User: The target is a carrier domain-containing protein from Bacteroidota.

Target sequence: MEQNEIIAQLRTTLYDVKPQISAAIGNADNFRDDWGLDSLELVEFVARIEQSFKILIPDKDLKELYSLNATAAYLHSKMIVV

Starting nanobody, numbered sequentially along the chain: QVQLQESGGGLVQAGGSLRLTCALSERTESFFFLGWFRQPPGKEREFVASLIVLFGDTHYTDSVKGRFTISRDNAENTLYLQMNSLKTEDTAVYYCAAPRSWRLLRREDLYYWGQGTQVTVSS

A model of the two together, with the target as the first chain:
Amino acid sequence: MEQNEIIAQLRTTLYDVKPQISAAIGNADNFRDDWGLDSLELVEFVARIEQSFKILIPDKDLKELYSLNATAAYLHSKMIVV
Amino acid sequence: QVQLQESGGGLVQAGGSLRLTCALSERTESFFFLGWFRQPPGKEREFVASLIVLFGDTHYTDSVKGRFTISRDNAENTLYLQMNSLKTEDTAVYYCAAPRSWRLLRREDLYYWGQGTQVTVSS
């Protein structure tokens, strides 16, 4: 799955969690620092990612999921290794 | 075996303050979430305050916002609840609790729980 396809899917997922930022957020923008996503909203986003991509994301990896780009890179790395 | 033990409860007049302590048998970084819950007389246990360990965010139930402060001390493996401007409706048994993982956040039956400490606020 190409990175741009992953980002498009992530943006759809983010819309379900916080629609007001989904269309406006840039791919490199920090979810928490730039757009005010709190930790509970991030966990909801991650839970939906696990369901959509059928992977398990351990607690230690949550800090790697700080932007659309970073999240897509994380997911790409997990899908290739499998 | 994770063990949590609350202390610091007691009898206090309305308007007063108490500080609850929860001693954990592990470092606080071992948990995703550290929380305080309470069970008022004749009622179900309810959420009071939480701290998300990885990110440092805090959350409070509306009735305690501005009056209660959750904090932790990593070096002492300790969670605190500072309770100011206490009201009679704050009377309850207070519990500390923590899940191991973000995935377990909605599974209170799988949290590690303390035994509770009684807080009684008289008018």

All structures and binding outcomes here come from computation, not measurement.

Do L to I at position 54 and F to K at position 55 make this nanobody a weaker binder?

Expert: Yes, it is predicted to be much weaker. In CDR2, the binder's L54 rests against target L62 and K63, and its F55 against target R32 and L42. The mutant has no reliable placement. Lysine may be repelled by R32, though either swap could be responsible.

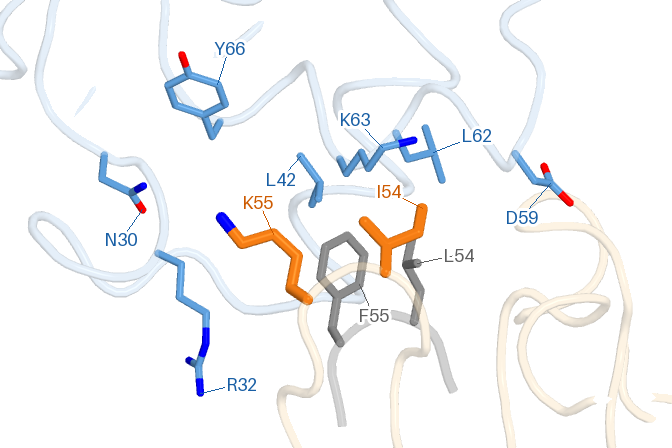
The swaps at 54 and 55 near target R32, L42, L62 and K63, with old side chains gray, new ones orange and target residues blue. The close-ups each come from a single predicted structure, whose polar contacts are dashed; the text goes by what most predictions agree on, which may be fewer bonds.

User: How would W to F at position 102 change the interaction?

Expert: It is predicted to strengthen it, so this mutant becomes the running best. In CDR3, both rings contact target V43, V46, A47, E50, D59 and L62. Tryptophan's hydrogen bonds to the target's I57 backbone and D59 disappear, but binder I52 now reaches target L40, and binder F55 reaches target K63. The smaller ring may let the nanobody settle better on this largely nonpolar patch.

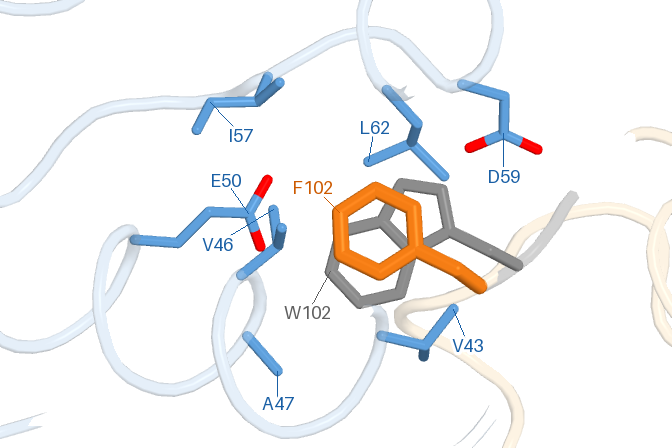
W to F at position 102, with target V43, V46, I57, D59 and L62.

User: Say whether F to Y at position 32, with F to D at position 102, hurts or helps binding.

Expert: It hurts badly in the prediction. The binder's F32, in CDR1, shares target V43 and L62 with its F102. Both swaps bring polar groups to these greasy side chains, which may explain why the mutant finds no convincing position.

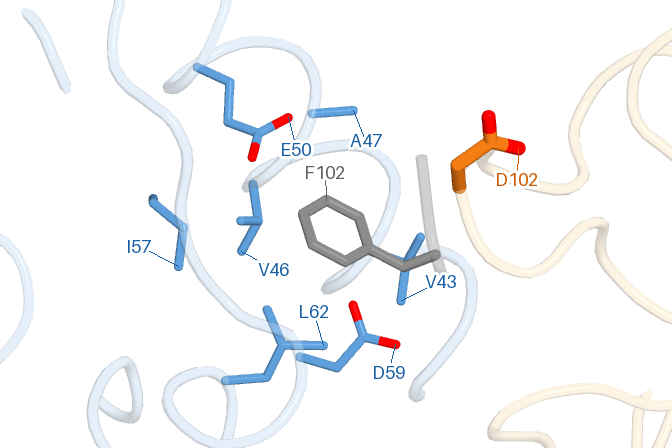
F to D at position 102, overlaid on the earlier pose, with target V43, V46 and L62.

User: Are I to V at position 52 and F to D at position 102 expected to enhance or reduce affinity?

Expert: They are expected to reduce it sharply, leaving no dependable complex. Valine shortens a CDR2 side chain that touches target S39 and L40. Aspartate at 102 recurs here and is the likelier culprit, since it would put a negative charge near target E50 and D59, but it is not tested alone.

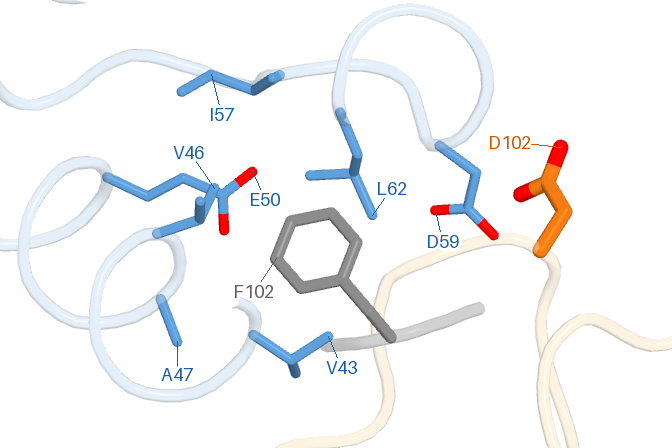
F to D at position 102, superimposed on the earlier pose, with target V46, E50 and D59.

User: Do R to K at position 100 and S to A at position 101 leave binding intact?

Expert: No, predicted binding is severely impaired, and the mutant's placement is uncertain. In CDR3, binder R100 only grazes target D59, while binder S101 hydrogen-bonds to it. Alanine lacks the hydroxyl for that bond, which could matter, although the lysine may contribute too.

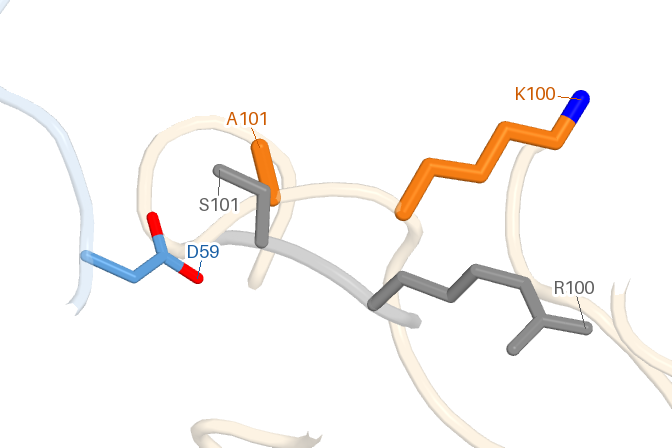
R to K at position 100 and S to A at position 101, beside target D59.

User: What would you expect from S to R at position 101 and F to Y at position 102?

Expert: Expect much weaker binding, with no trustworthy arrangement modelled. Arginine could in principle pair with target D59, but it is far bulkier than the serine that bonds there. Tyrosine adds a hydroxyl near target V43, V46 and L62. Either might spoil the fit.

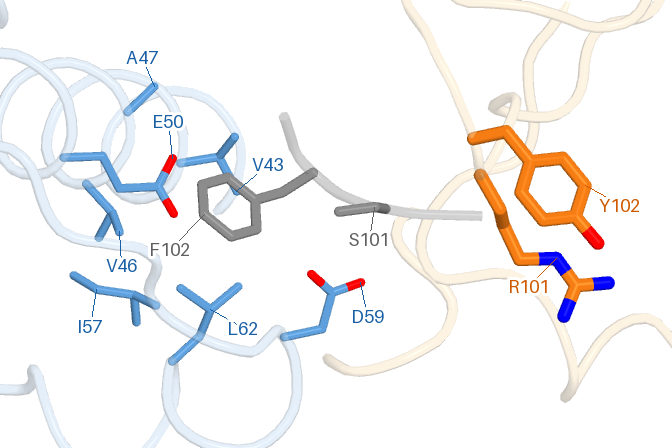
The swaps at 101 and 102, laid onto the earlier pose, with target V43, V46, D59 and L62.

User: Would H to K at position 59 and F to K at position 102 make it a weaker binder?

Expert: Yes, far weaker by prediction, with no settled docking. The binder's H59, in CDR2, lies against target D38 and L40. Both lysines would have acidic target residues nearby, yet that apparently cannot make up for losing the rings.

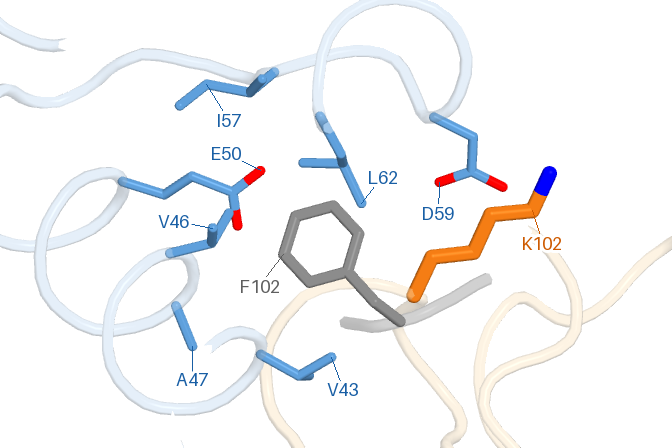
F to K at position 102, with target V43, V46, E50, D59 and L62.

User: How would P to L at position 99 and R to H at position 103 change the interaction?

Expert: They are predicted to strengthen it greatly, giving a new running best. Binder position 99 has no stable target contact either way. At 103, histidine trades arginine's salt bridge with target E50 for a hydrogen bond, keeping the contact with target L56 and the bond to the target's I57 backbone. Binder F102 loses touch with target A47 and E50. These contacts don't explain the gain; removing proline might let CDR3 adopt a better shape.

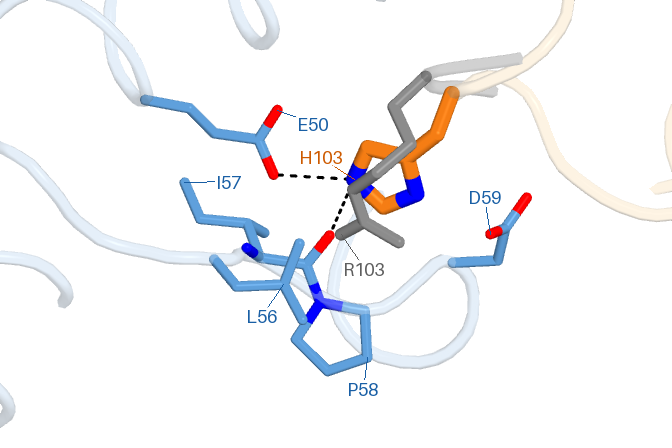
R to H at position 103, with target E50, L56 and I57.

User: Do V to W at position 53 and R to G at position 106 hurt or help?

Expert: They help, according to the prediction, and both join the running best. Valine makes no lasting target contact, whereas tryptophan reaches target D59 and K63. Binder L54 gains target S39 and L42, and binder F55 shifts from target L62 and K63 toward D38. Glycine gives up a salt bridge with target E44, so the wider CDR2 contact plausibly outweighs that loss.

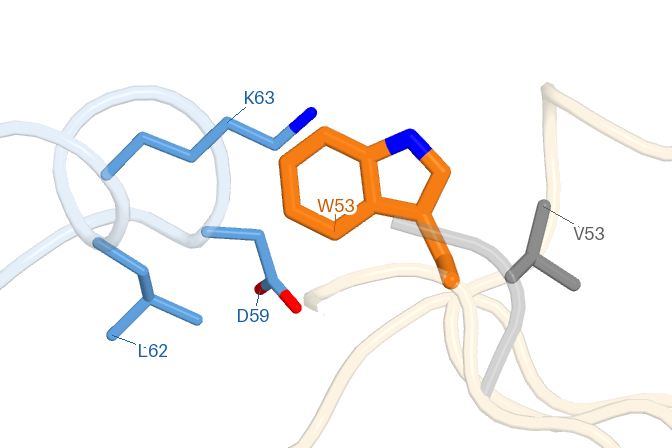
V to W at position 53, with target D59, L62 and K63.

User: Are L to F at position 54 and F to L at position 102 expected to raise or lower affinity?

Expert: They are expected to lower it greatly, and no credible complex emerges. Binder L54 now sits among target S39, L42, L62 and K63, where a ring may be too big. Leucine at 102 may cover target V43, V46 and L62 less well. Staying hydrophobic is apparently not enough.

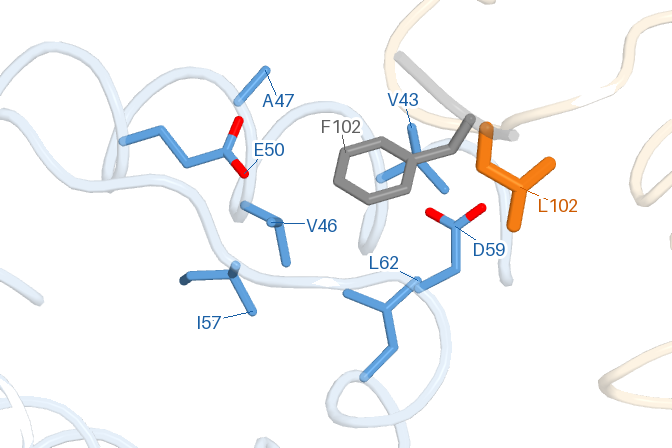
F to L at position 102, with target V43, V46, D59 and L62.

User: Does binding stay intact with F to Y at position 55 and D to N at position 57?

Expert: No, it suffers heavily in the prediction. Tyrosine keeps target R32 and L42 but loses phenylalanine's contacts with target D38 and S39, including a backbone hydrogen bond to S39. Binder H59 also loses D38. Asparagine preserves aspartate's hydrogen bonds to S39 and removes a like charge near D38, so tyrosine seems the likelier cause, though neither swap is isolated.

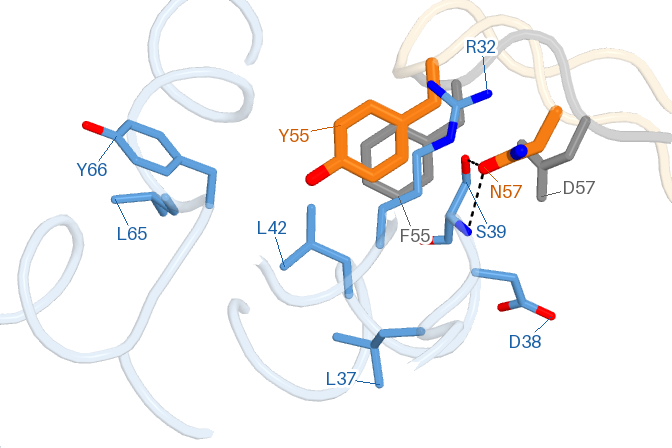
F to Y at position 55 and D to N at position 57, with target R32, D38, S39 and L42.

User: What would you expect from I to L at position 52 and L to G at position 104?

Expert: Expect stronger binding, probably, and this becomes the running best. Leucine at 52 touches target S39 and L40 just as isoleucine does, and binder position 104 has no persistent target contact before or after. The contacts leave the improvement unexplained.

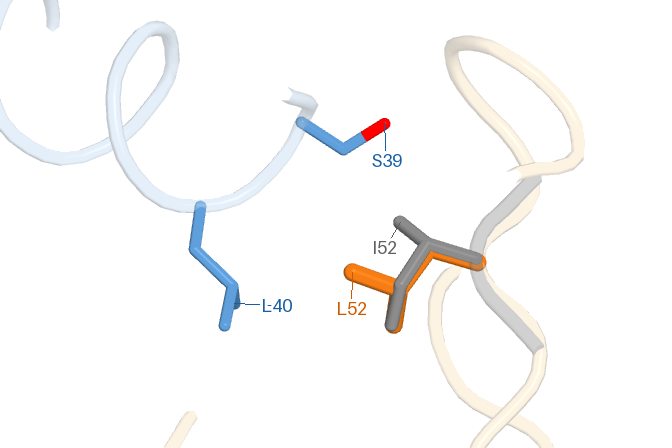
I to L at position 52, with target S39 and L40.

User: Is it a weaker binder with L to Y at position 54 and D to L at position 57?

Expert: Yes, it is predicted to be far weaker, without a clear binding position. Tyrosine may crowd the space between target L42 and L62, and leucine's side chain cannot replace the hydrogen bonds from binder D57 to target S39.

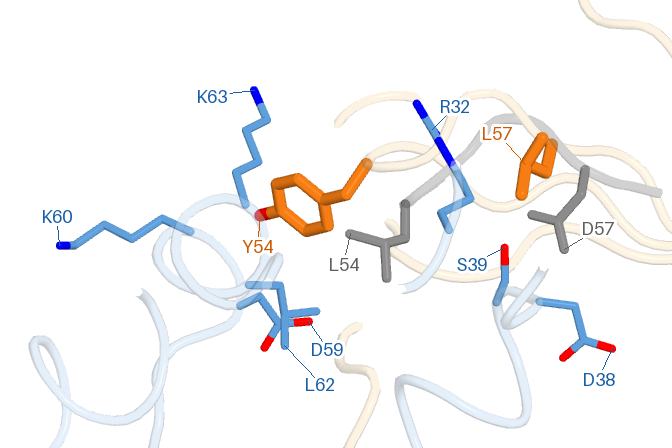
L to Y at position 54 and D to L at position 57, with target D38, S39, L62 and K63.

User: How would L to T at position 54 alone change the interaction?

Expert: It would weaken it greatly, the prediction says. Threonine keeps target L62 and K63, adding a backbone hydrogen bond to K63, but no longer reaches target S39 or L42. Binder W53 loses target D59 and K63, and binder F55 loses target D38. Leucine's length and shape seem to hold this stretch of CDR2 in place.

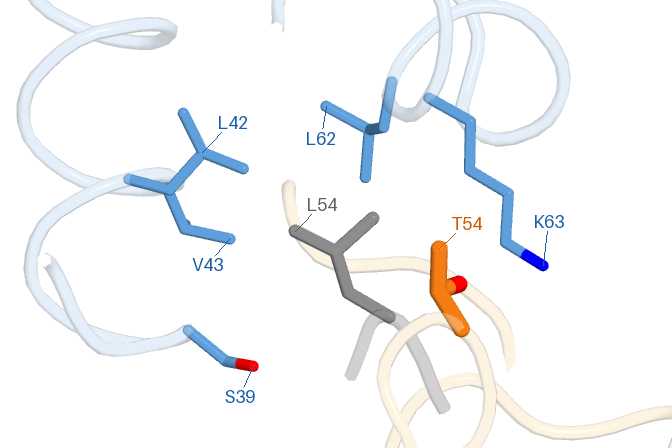
L to T at position 54, with target S39, L42, L62 and K63.

User: Say whether F to I at position 32, with F to L at position 55, hurts or helps.

Expert: It hurts predicted binding severely. At binder position 32, contact with target V43 and L62 gives way to a glancing touch on target D59. Leucine at 55 merely brushes target R32, where phenylalanine also covers D38, S39 and L42. Binder W53 loses its contacts too. One or both flat rings appear to be needed.

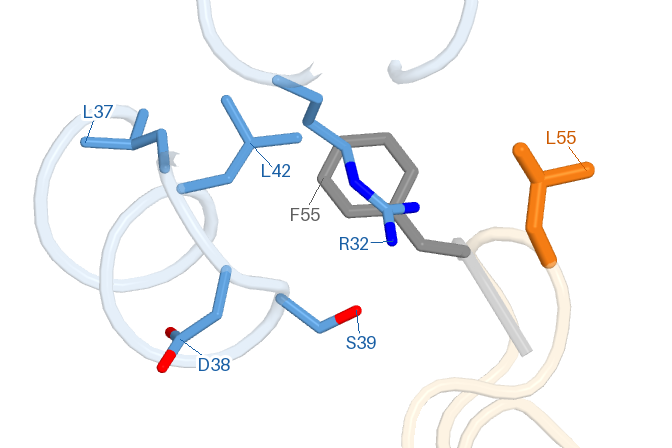
F to L at position 55, with target R32, D38, S39 and L42.

User: Is F to R at position 55 expected to be affinity-enhancing or affinity-reducing?

Expert: It is expected to be strongly reducing. Arginine forms a salt bridge with target D33, and binder D57 gains one with target R32. However, the new positive charge lies close to R32, and phenylalanine's contacts with target D38, S39 and L42 vanish. Binder F32 loses target L62, and binder W53 disengages. Salt bridges seem a poor substitute for the ring.

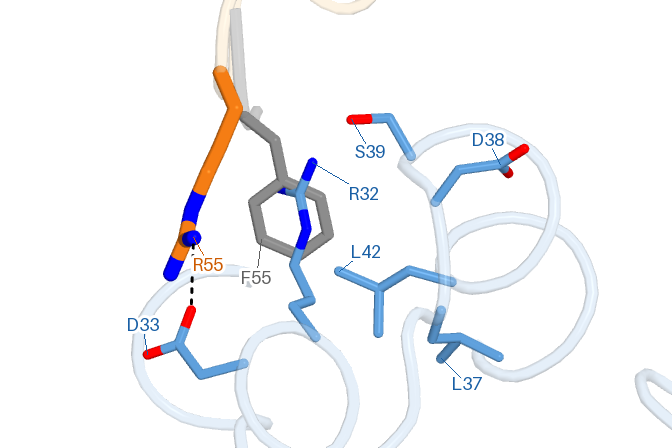
F to R at position 55, with target R32, D33, S39 and L42.

User: Does F to E at position 55 leave binding intact?

Expert: No, predicted binding drops steeply. Despite its opposite charge, glutamate scarcely meets target R32, which pairs with binder D57 instead. Binder L54 slides from target L42 and L62 toward R32, and binder W53 exchanges target D59 for L62. Since either charge fares poorly at 55, losing the ring probably matters more than the sign.

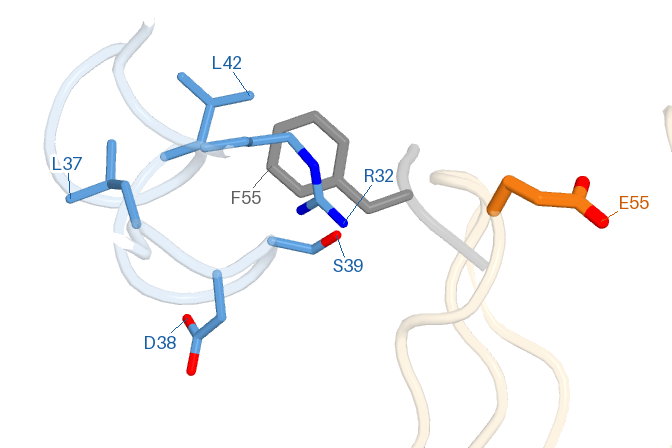
F to E at position 55, with target R32, D38, S39 and L42.

User: Which design is best overall?

Expert: It is the running best that carries L52, W53, L99, F102, H103, G104 and G106. It is predicted to bind far better than the start, with a confidently modelled interface.

Final sequence: QVQLQESGGGLVQAGGSLRLTCALSERTESFFFLGWFRQPPGKEREFVASLLWLFGDTHYTDSVKGRFTISRDNAENTLYLQMNSLKTEDTAVYYCAALRSFHGLGREDLYYWGQGTQVTVSS

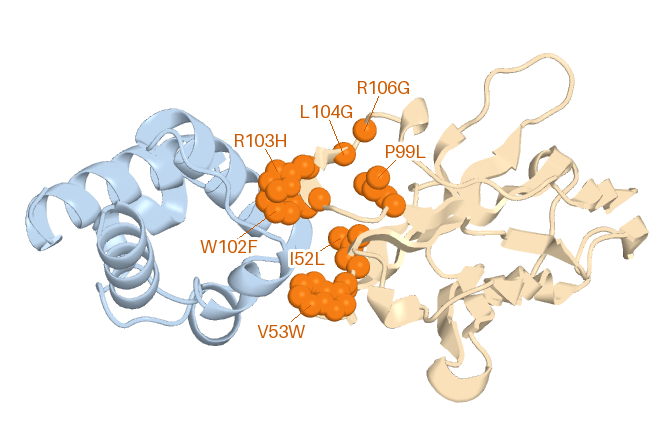
The final complex, with the target pale blue, the binder pale orange and side chains that differ from the start as orange spheres.

User: What does this target want from a binder?

Expert: The predictions favor well-fitted nonpolar side chains over target L42, V43, V46 and L62. Single swaps give the firmest evidence: the binder does better with phenylalanine than tryptophan at 102, leucine than threonine at 54, and phenylalanine than arginine or glutamate at 55. Binder F32, L52 and W53 extend that surface, though their support comes from paired swaps.

Around it, the favored design hydrogen-bonds through binder D57 to target S39, binder S101 to target D59, and binder H103 to target E50 and the I57 backbone, while binder H59 rests on target D38 and L40.

The predictions argue against charge at 55 and, less directly, against charge at 102, aromatic bulk at 54, and tyrosine or aliphatic replacements for the interface phenylalanines. They favor keeping those rings in place over trading them for salt bridges.